A leucine on a loop of this cutinase from Agaricales, an enzyme that hydrolyzes plant cutin, lies where two helices of an 84-residue minibinder meet the target.

Target sequence: MGAMAMAVPVVRRHECASVYLIHAAGTFENGLGVVGKPLAGNLTDVLPSFAAVGLDSSAEYDATVAEGGQTMGDLIANLSSTCPEQKFILSGYSKGAMVVHATDLSDELKSHVCGISVFGDPDDAKGLAAGRGLADVWPIVDPVIGVNVAPFCNDGDAICDGGLDIATHLAYATDGSVTQAAAVLAAACA

Starting binder: GDDDDDDSEEQQKAFAKAMKEIYDLSKKLASKMVGSEEELRKVIRKLVVEFFDDKSGRKILDKYKDSDDKEEVLKKQVKKLLKE

This is the structural model for those sequences.
């Protein structure tokens, strides 16, 4: 009967999905993009209560990684206010992976993130942005309490792997990476 | 969104194909201009940053699409990055 009697902002409606994917797409993509669409589709197939949205990475090409991170964080906070039991999957492809890394959350909001996947990530150890410090918020292969980052980086990928091949950077949507990511994320968030 | 997604998806596929073409040609040109694999890797990292940035990548693509001498556009870009 103590002080926990006031859960006033709790809105429990059929519209609150149990698991909510927020995806940051790559350069020149809007919404879910070429990776986020099949990822959301696969997760829809296996999670009984699931919704997805792709971040709007500005049609004017002026959005920065930091602004993307703030947008993702603000969306999580707003959804958590409305749907306090909702869990989040965060995902990012290419530039969008940097957005995920830049998404700084309070410890309370971090506890609602059940899974993270990144594809062709410039913040990977051999990636273009290695050492920029963005990965400090959500480090790859971090044994972070309650959150596992699932990185997908094709061998030779010029963006994430220090290689010279761009075709491998463009293959994630169709080479089995999304199928594997969906399986890992569904298991983590079930 | 489904209607907008259909048009946007076609545009995204065409853009990715064009950027891959530009990147592959630029990489080939760069390999002829440098004397070592280390030097090639340095310029390729700069090429990727330039081509896959929202603003600069759009600008390069537009120049490439509109040029009568597409190879020269990319040669100038590679030479610029080698001097940086």
């Amino acid at each position: 009967m103590g002080a926990m009697a006031m859960a006033v902002p709790v809105v429990r409606r059929h519209e609150c999905a149990s698991v909510y994917l927020i995806h940051a797409a790559g350069t020149f993509e809007n919404g879910l993009g070429v990776v986020g669409k099949p990822l959301a589709g696969n997760l829809t197939d296996v999670l009984p209560s699931f919704a997805a949205v792709g971040l709007d990475s500005s049609a004017e090409y002026d959005a920065t990684v930091a602004e993307g991170g703030q947008t993702m964080g603000d969306l999580i906070a707003n959804l958590s206010s409305t749907c306090p039991e909702q869990k989040f999957i965060l995902s990012g492809y290419s530039k969008g992976a940097m957005v995920v890394h830049a998404t700084d959350l309070s410890d309370e909001l971090k506890s609602h993130v059940c899974g993270i996947s990144v594809f062709g990530d410039p913040d990977d150890a051999k990636g273009l942005a290695a050492g920029r410090g963005l990965a400090d918020v959500w480090p790859i292969v971090d044994p972070v309490i309650g959150v596992n980052v699932a990185p997908f980086c094709n061998d030779g990928d010029a963006i994430c792997d220090g290689g010279l091949d761009i075709a491998t950077h463009l293959a994630y949507a169709t080479d089995g990476s999304v199928t594997q990511a969906a399986a890992v994320l569904a298991a983590a968030c079930a | 969104g489904d209607d907008d997604d259909d048009d946007s998806e076609e545009q995204q596929k065409a853009f990715a194909k064009a950027m891959k073409e530009i990147y592959d040609l630029s990489k080939k040109l760069a390999s002829k201009m440098v004397g070592s694999e280390e030097e090639l890797r340095k310029v390729i990292r700069k090429l990727v940053v330039e081509f896959f940035d929202d603003k600069s990548g759009r600008k390069i693509l537009d120049k490439y699409k509109d040029s009568d001498d597409k190879e020269e556009v990319l040669k100038k870009q590679v030479k610029k990055l080698l001097k940086e």

All structures and effects described here come from computation, not from experiment. That leucine is the target's Leu164, and the site extends past its Ile166 and Leu128 to its Phe28. Each variant is made from the template, the best design so far, and compared with it.

The first variant combines Phe15Met and Lys20Trp in the binder's first helix, where Phe15 rests on target Phe28 and Lys20 on target Ile166 and Ala167. The binder is predicted to hold on more loosely than the template does. No reliable pose emerges, so contacts cannot explain why.

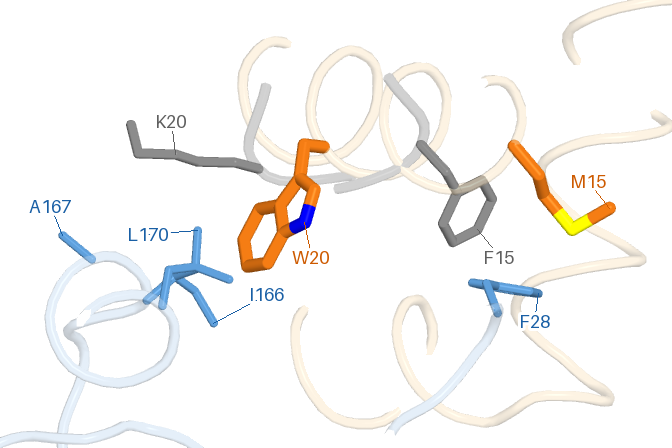
Phe15Met and Lys20Trp, with old side chains in gray, new ones in orange, and target Phe28, Ile166, Ala167 and Leu170 in blue. Throughout, dashed lines are the polar contacts of just the one model drawn; a bond that most other predictions lack is treated as absent in the text.

Phe15Trp comes with Asp54Tyr, which replaces a binder loop residue that touches target Phe28 and forms a salt bridge with target Lys95. This variant is expected to bind about as tightly as the template. Both new rings meet Phe28, and Tyr54 also reaches target Asp62, so added packing may offset the lost salt bridge.

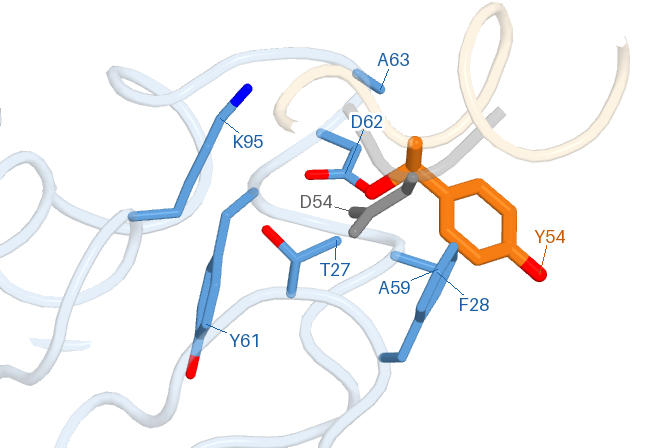
Asp54Tyr beside target Phe28, Asp62 and Lys95.

Asp54Ile changes the same salt-bridging aspartate, while Gln12Arg alters a first-helix residue lying against target Glu29. Predicted affinity decreases. The complex cannot be modelled with confidence, and although isoleucine cannot pair with a lysine's charge, either mutation could be responsible.

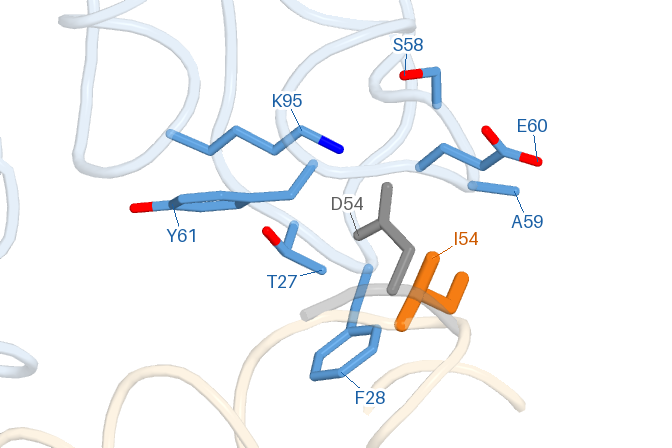
Asp54Ile near target Phe28, Tyr61 and Lys95.

Phe15His, Asp24Asn and Ile44Val alter binder residues that respectively contact target Phe28, graze target Ile166 and lean on target Leu164. Computed binding moves downward. There is no dependable structure, but histidine and valine both offer less nonpolar surface to hydrophobic partners, which may matter.

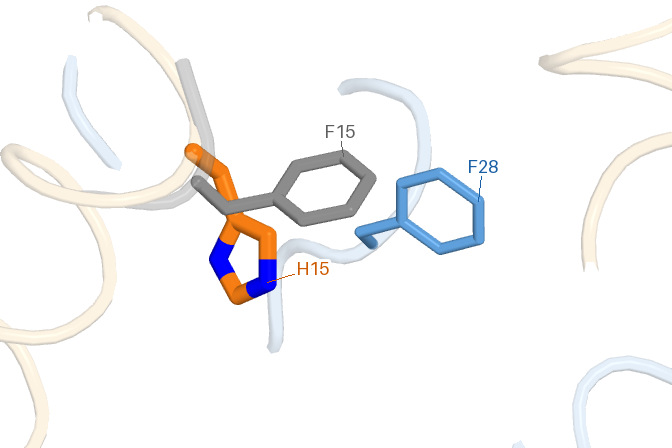
Phe15His with target Phe28, the variant laid onto the template's pose.

Phe52Asn changes a second-helix residue whose backbone hydrogen-bonds to target Thr27, and Lys55Ile a third-helix residue with no steady contact. The predicted grip is looser than the template's. The pose is uncertain, leaving the loss of the aromatic ring as only a plausible cause.

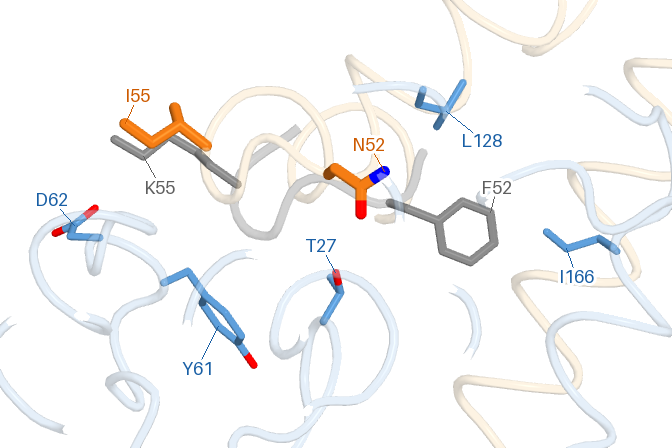
Phe52Asn and Lys55Ile laid onto the template's pose, near target Thr27, Tyr61 and Ile166.

Ala18Met, Lys27Arg and Asp54Glu come together. Binder Ala18 has no lasting contact, Lys27 touches target Leu164 and hydrogen-bonds to its backbone, and Asp54 pairs with target Lys95. The variant is predicted to bind about as well as the template. Arg27 and Glu54 preserve both charges and both polar interactions, which probably explains the tie, although Glu54 trades target Phe28 for Ser58 and Tyr61. Met18 stays clear of the target.

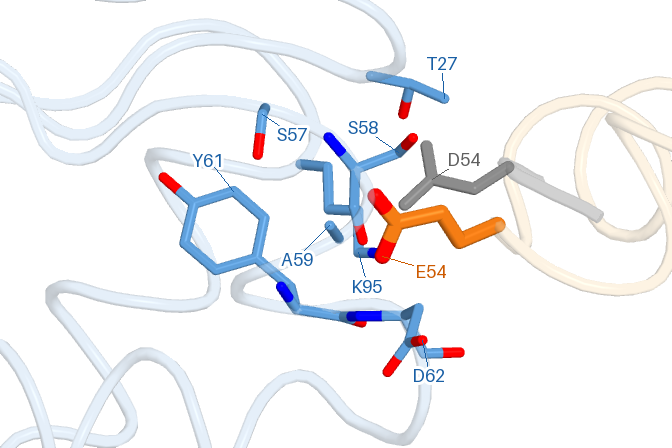
Asp54Glu among target Ser58, Tyr61 and Lys95.

Ile44Met alone changes the second-helix residue that leans on target Leu164. Predicted affinity increases greatly, and this variant becomes the template. Met44 still meets Leu164, and binder Tyr23 gains contact with target Ala158. The flexible, unbranched methionine may fit around the leucine more easily and let neighboring side chains settle.

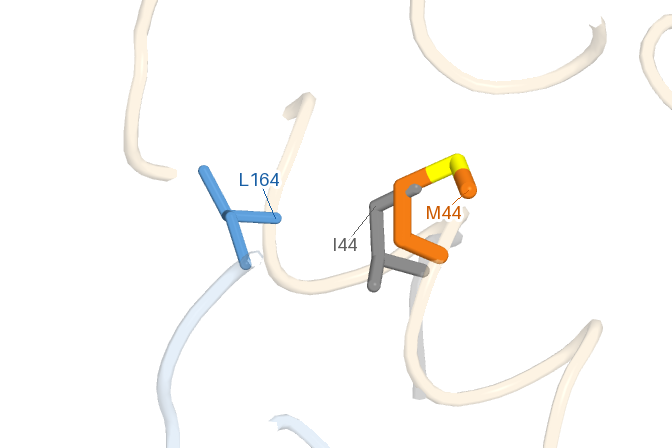
Ile44Met against target Leu164.

With Met44 in place, Tyr23Ile replaces a first-helix ring that lies across target Ala158, Leu164 and Ile166. Computed binding falls steeply. No trustworthy pose results, but a short, branched side chain presumably cannot span the same patch.

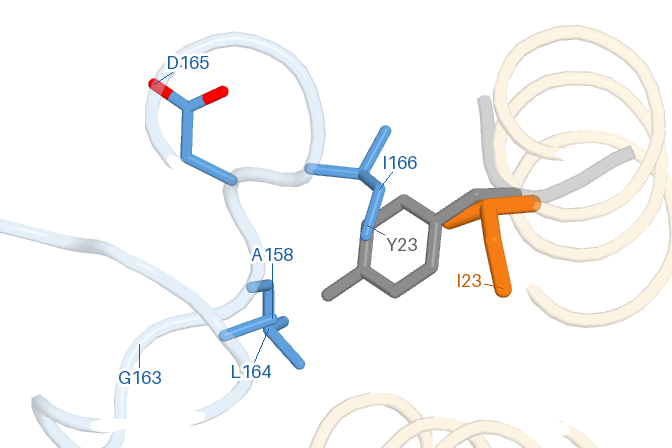
Tyr23Ile facing target Ala158, Leu164 and Ile166.

Tyr23Asn exchanges that same ring for a small amide. The binder is expected to hold on far more loosely than the template. Asn23 hydrogen-bonds to the backbone of target Leu164 and touches Ile166, but binder Lys27 loses its own bond to that backbone, and other contacts shift. A polar contact apparently cannot replace the ring's broad packing.

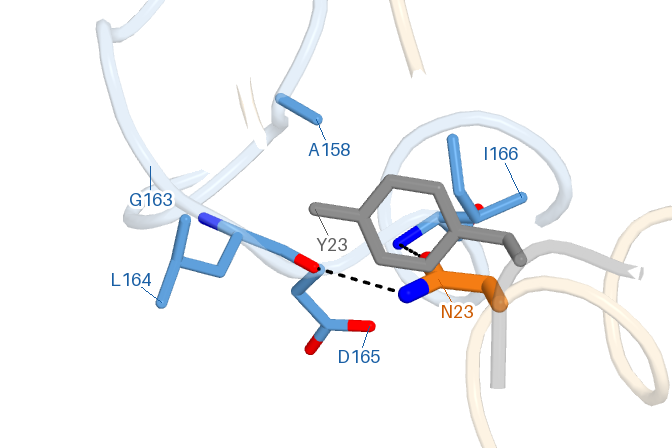
Tyr23Asn facing target Ala158, Leu164 and Ile166.

Asp53Leu and Asp54Glu sit where the binder's second helix ends. In this template, Asp53 just brushes target Tyr61, while Asp54 contacts target Phe28 and Ala59. The variant is modelled as binding about as tightly as the template, and neither mutation is kept. Leu53 nestles against target Lys95, Pro122 and Leu128, with its backbone hydrogen-bonded to Lys95. However, Glu54 only skims Tyr61, and binder Phe52 leaves target Tyr61 and Ile159, so gains and losses may cancel.

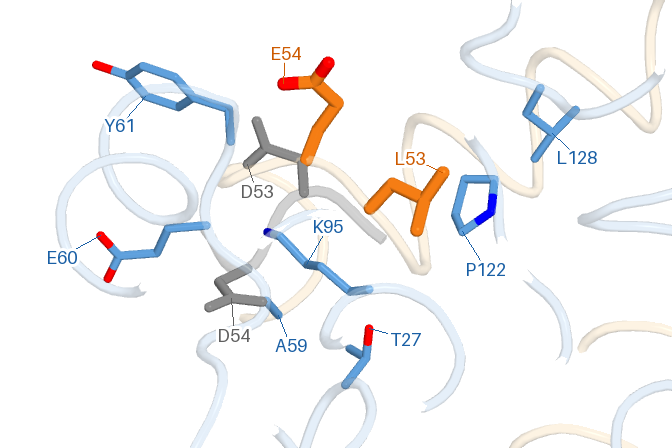
Asp53Leu and Asp54Glu near target Tyr61, Lys95, Pro122 and Leu128, with the old binder laid onto the new pose.

Phe52Tyr adds a hydroxyl to the binder ring that touches target Tyr61 and Ile159. Computed affinity decreases. Tyr52 keeps Ile159 but loses Tyr61, suggesting that the polar tip is awkward to accommodate here.

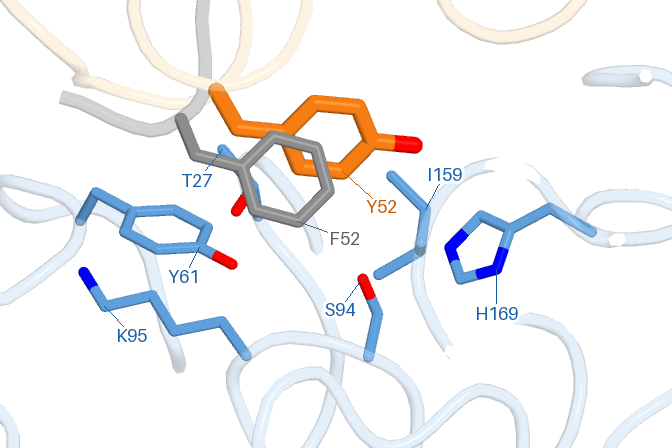
Phe52Tyr with target Tyr61 and Ile159.

Glu9Ser and Gln11Ala shorten first-helix residues that lightly touch target Lys37 and Asn30, respectively. The predicted direction of binding is downward. Neither replacement keeps a steady contact, so weak polar interactions at the rim, perhaps including charge attraction to Lys37, may count for something.

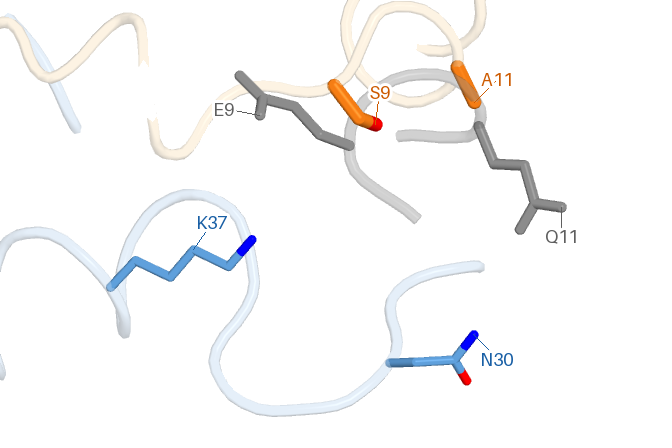
Glu9Ser and Gln11Ala near target Asn30 and Lys37.

Tyr23Ile, which removes the ring over target Ala158, Leu164 and Ile166, is now paired with Gly57Ile at a third-helix position grazing target Phe28. The predicted hold is far looser than the template's. No pose is reliable, but the result resembles that of Tyr23Ile alone, with no sign of rescue by Ile57.

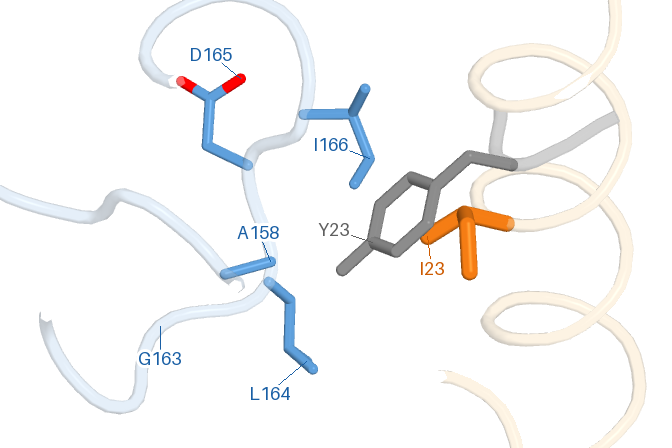
Tyr23Ile in the paired variant, with target Ala158, Leu164 and Ile166.

Asp24Ala trims a binder residue at the edge of target Ile166, and Phe52His changes the ring against target Tyr61 and Ile159. This variant is expected to bind much less tightly. Its placement is unresolved. As with tyrosine, a more polar ring may suit position 52 poorly, though Ala24 could contribute.

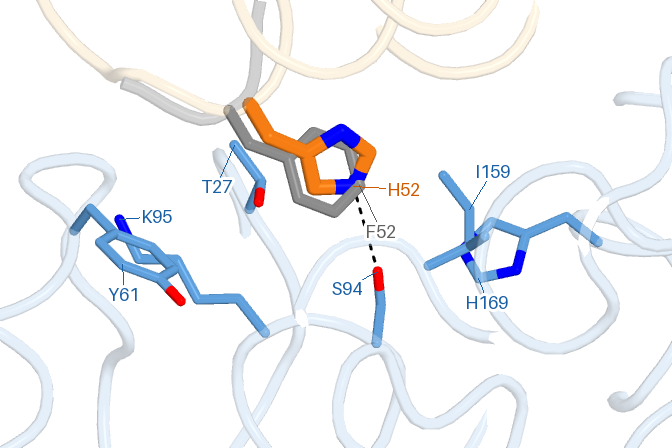
Phe52His with target Tyr61 and Ile159.

Glu37Ser and Met44Tyr change second-helix residues near target Leu164, which Glu37 hardly reaches and Met44 presses against. Predicted affinity decreases sharply. Without a convincing pose, one can only suspect that a rigid ring is too bulky for the space methionine fills.

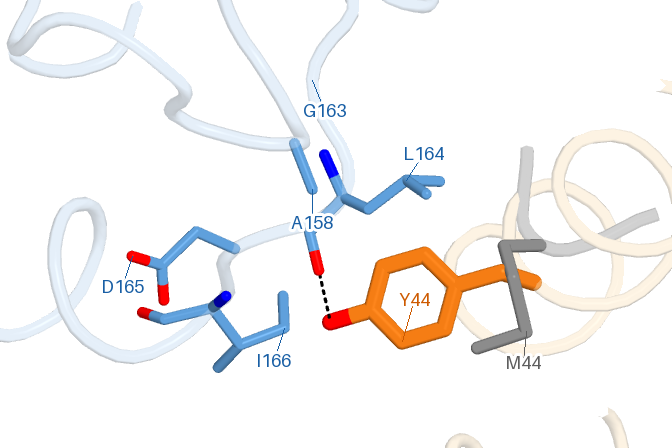
Met44Tyr beside target Ala158, Leu164 and Ile166.

Asp6Glu, Val48Ala and Asp53Leu are combined. Binder Asp6 has no stable contact, Val48 in the second helix touches target Leu128 and Ile159, and Asp53 brushes target Tyr61. Computed binding moves upward, and all three mutations join Met44 in the template. Glu6 remains off the interface, Ala48 retains only Leu128, and Leu53 lies against target Lys95, Met98, Pro122 and Leu128, with a backbone hydrogen bond to Lys95. Binder Phe52 and Asp54 give up some packing. The smaller alanine may help the leucine settle into this largely nonpolar patch, but no single mutation can be credited.

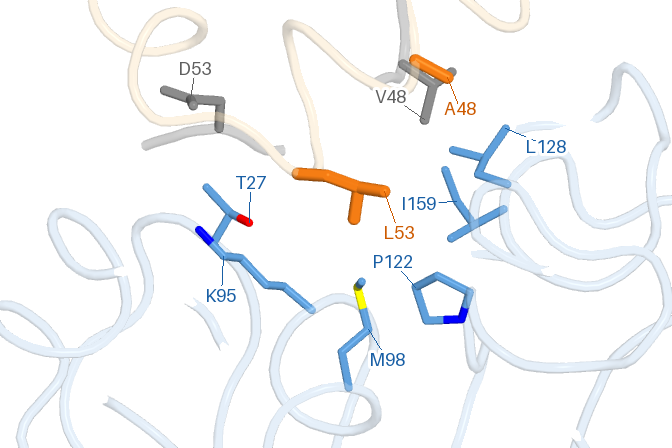
Asp53Leu and Val48Ala near target Lys95, Met98, Pro122 and Leu128, with the old binder laid onto the new pose.

Lys27Trp replaces the first-helix lysine that donates a hydrogen bond to the backbone of target Leu164. The binder is predicted to hold on far more loosely than the template. Trp27 touches Leu164 without making that bond, and binder Lys20 loses target Ile166. New links from binder Tyr23 to the Leu164 backbone and from binder Glu9 to target Lys37 do not compensate. Since arginine is tolerated in an earlier variant, this position seems to need a long, flexible, positively charged donor.

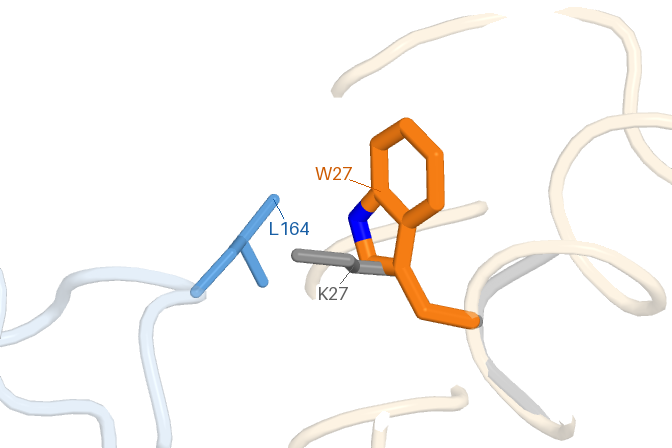
Lys27Trp against target Leu164.

Phe15Asn replaces the binder ring resting on target Phe28, and Leu61Met changes a third-helix residue with no persistent contact. The variant is predicted to bind more tightly and becomes the template. Asn15 still touches Phe28 and also hydrogen-bonds to its backbone, while binder Met61 and Met19 now gather against it. The smaller residue may make room for the methionines, although the two mutations are not tested separately.

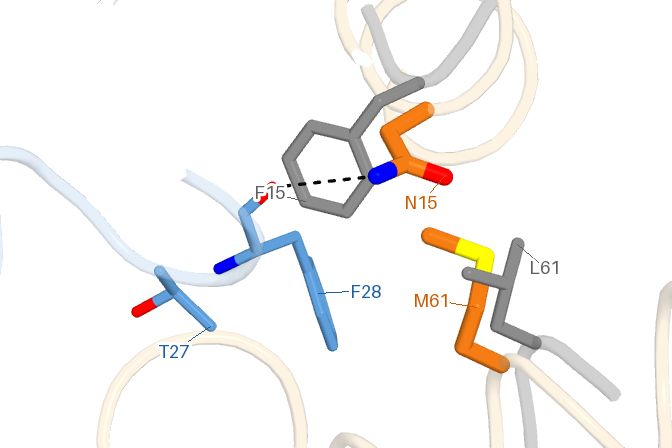
Phe15Asn and Leu61Met around target Thr27 and Phe28.

The best design overall carries Asp6Glu, Phe15Asn, Ile44Met, Val48Ala, Asp53Leu and Leu61Met. Its interface is modelled with confidence, and its predicted binding is far better than that of the starting binder.

Final binder: GDDDDEDSEEQQKANAKAMKEIYDLSKKLASKMVGSEEELRKVMRKLAVEFFLDKSGRKIMDKYKDSDDKEEVLKKQVKKLLKE

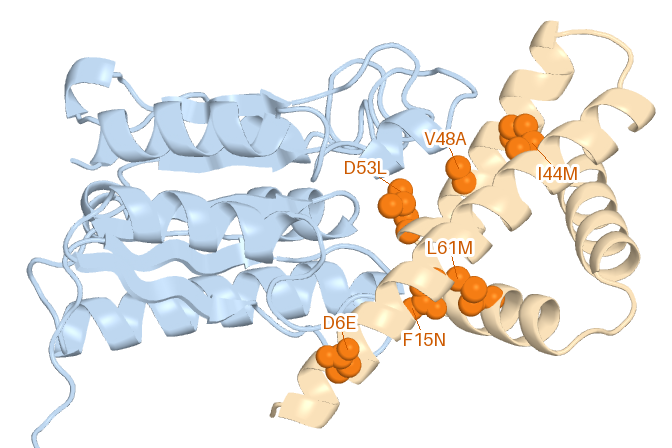
The final complex, with the target in pale blue, the binder in pale orange and side chains that differ from the start as orange spheres.

The predictions favor a binder that surrounds target Leu164 with a flexible methionine at position 44, a broad tyrosine ring at 23, and a lysine or perhaps an arginine at 27 to reach the backbone. They favor phenylalanine at 52 against target Ile159. With less certainty, because the mutations arrive in groups, they favor leucine at 53 with alanine at 48 by target Leu128, and asparagine at 15 with methionine at 61 around target Phe28. They argue against small residues at 23, tryptophan at 27 and more polar side chains at 52, and more tentatively against valine or tyrosine at 44 and shortening the polar rim residues at 9 and 11.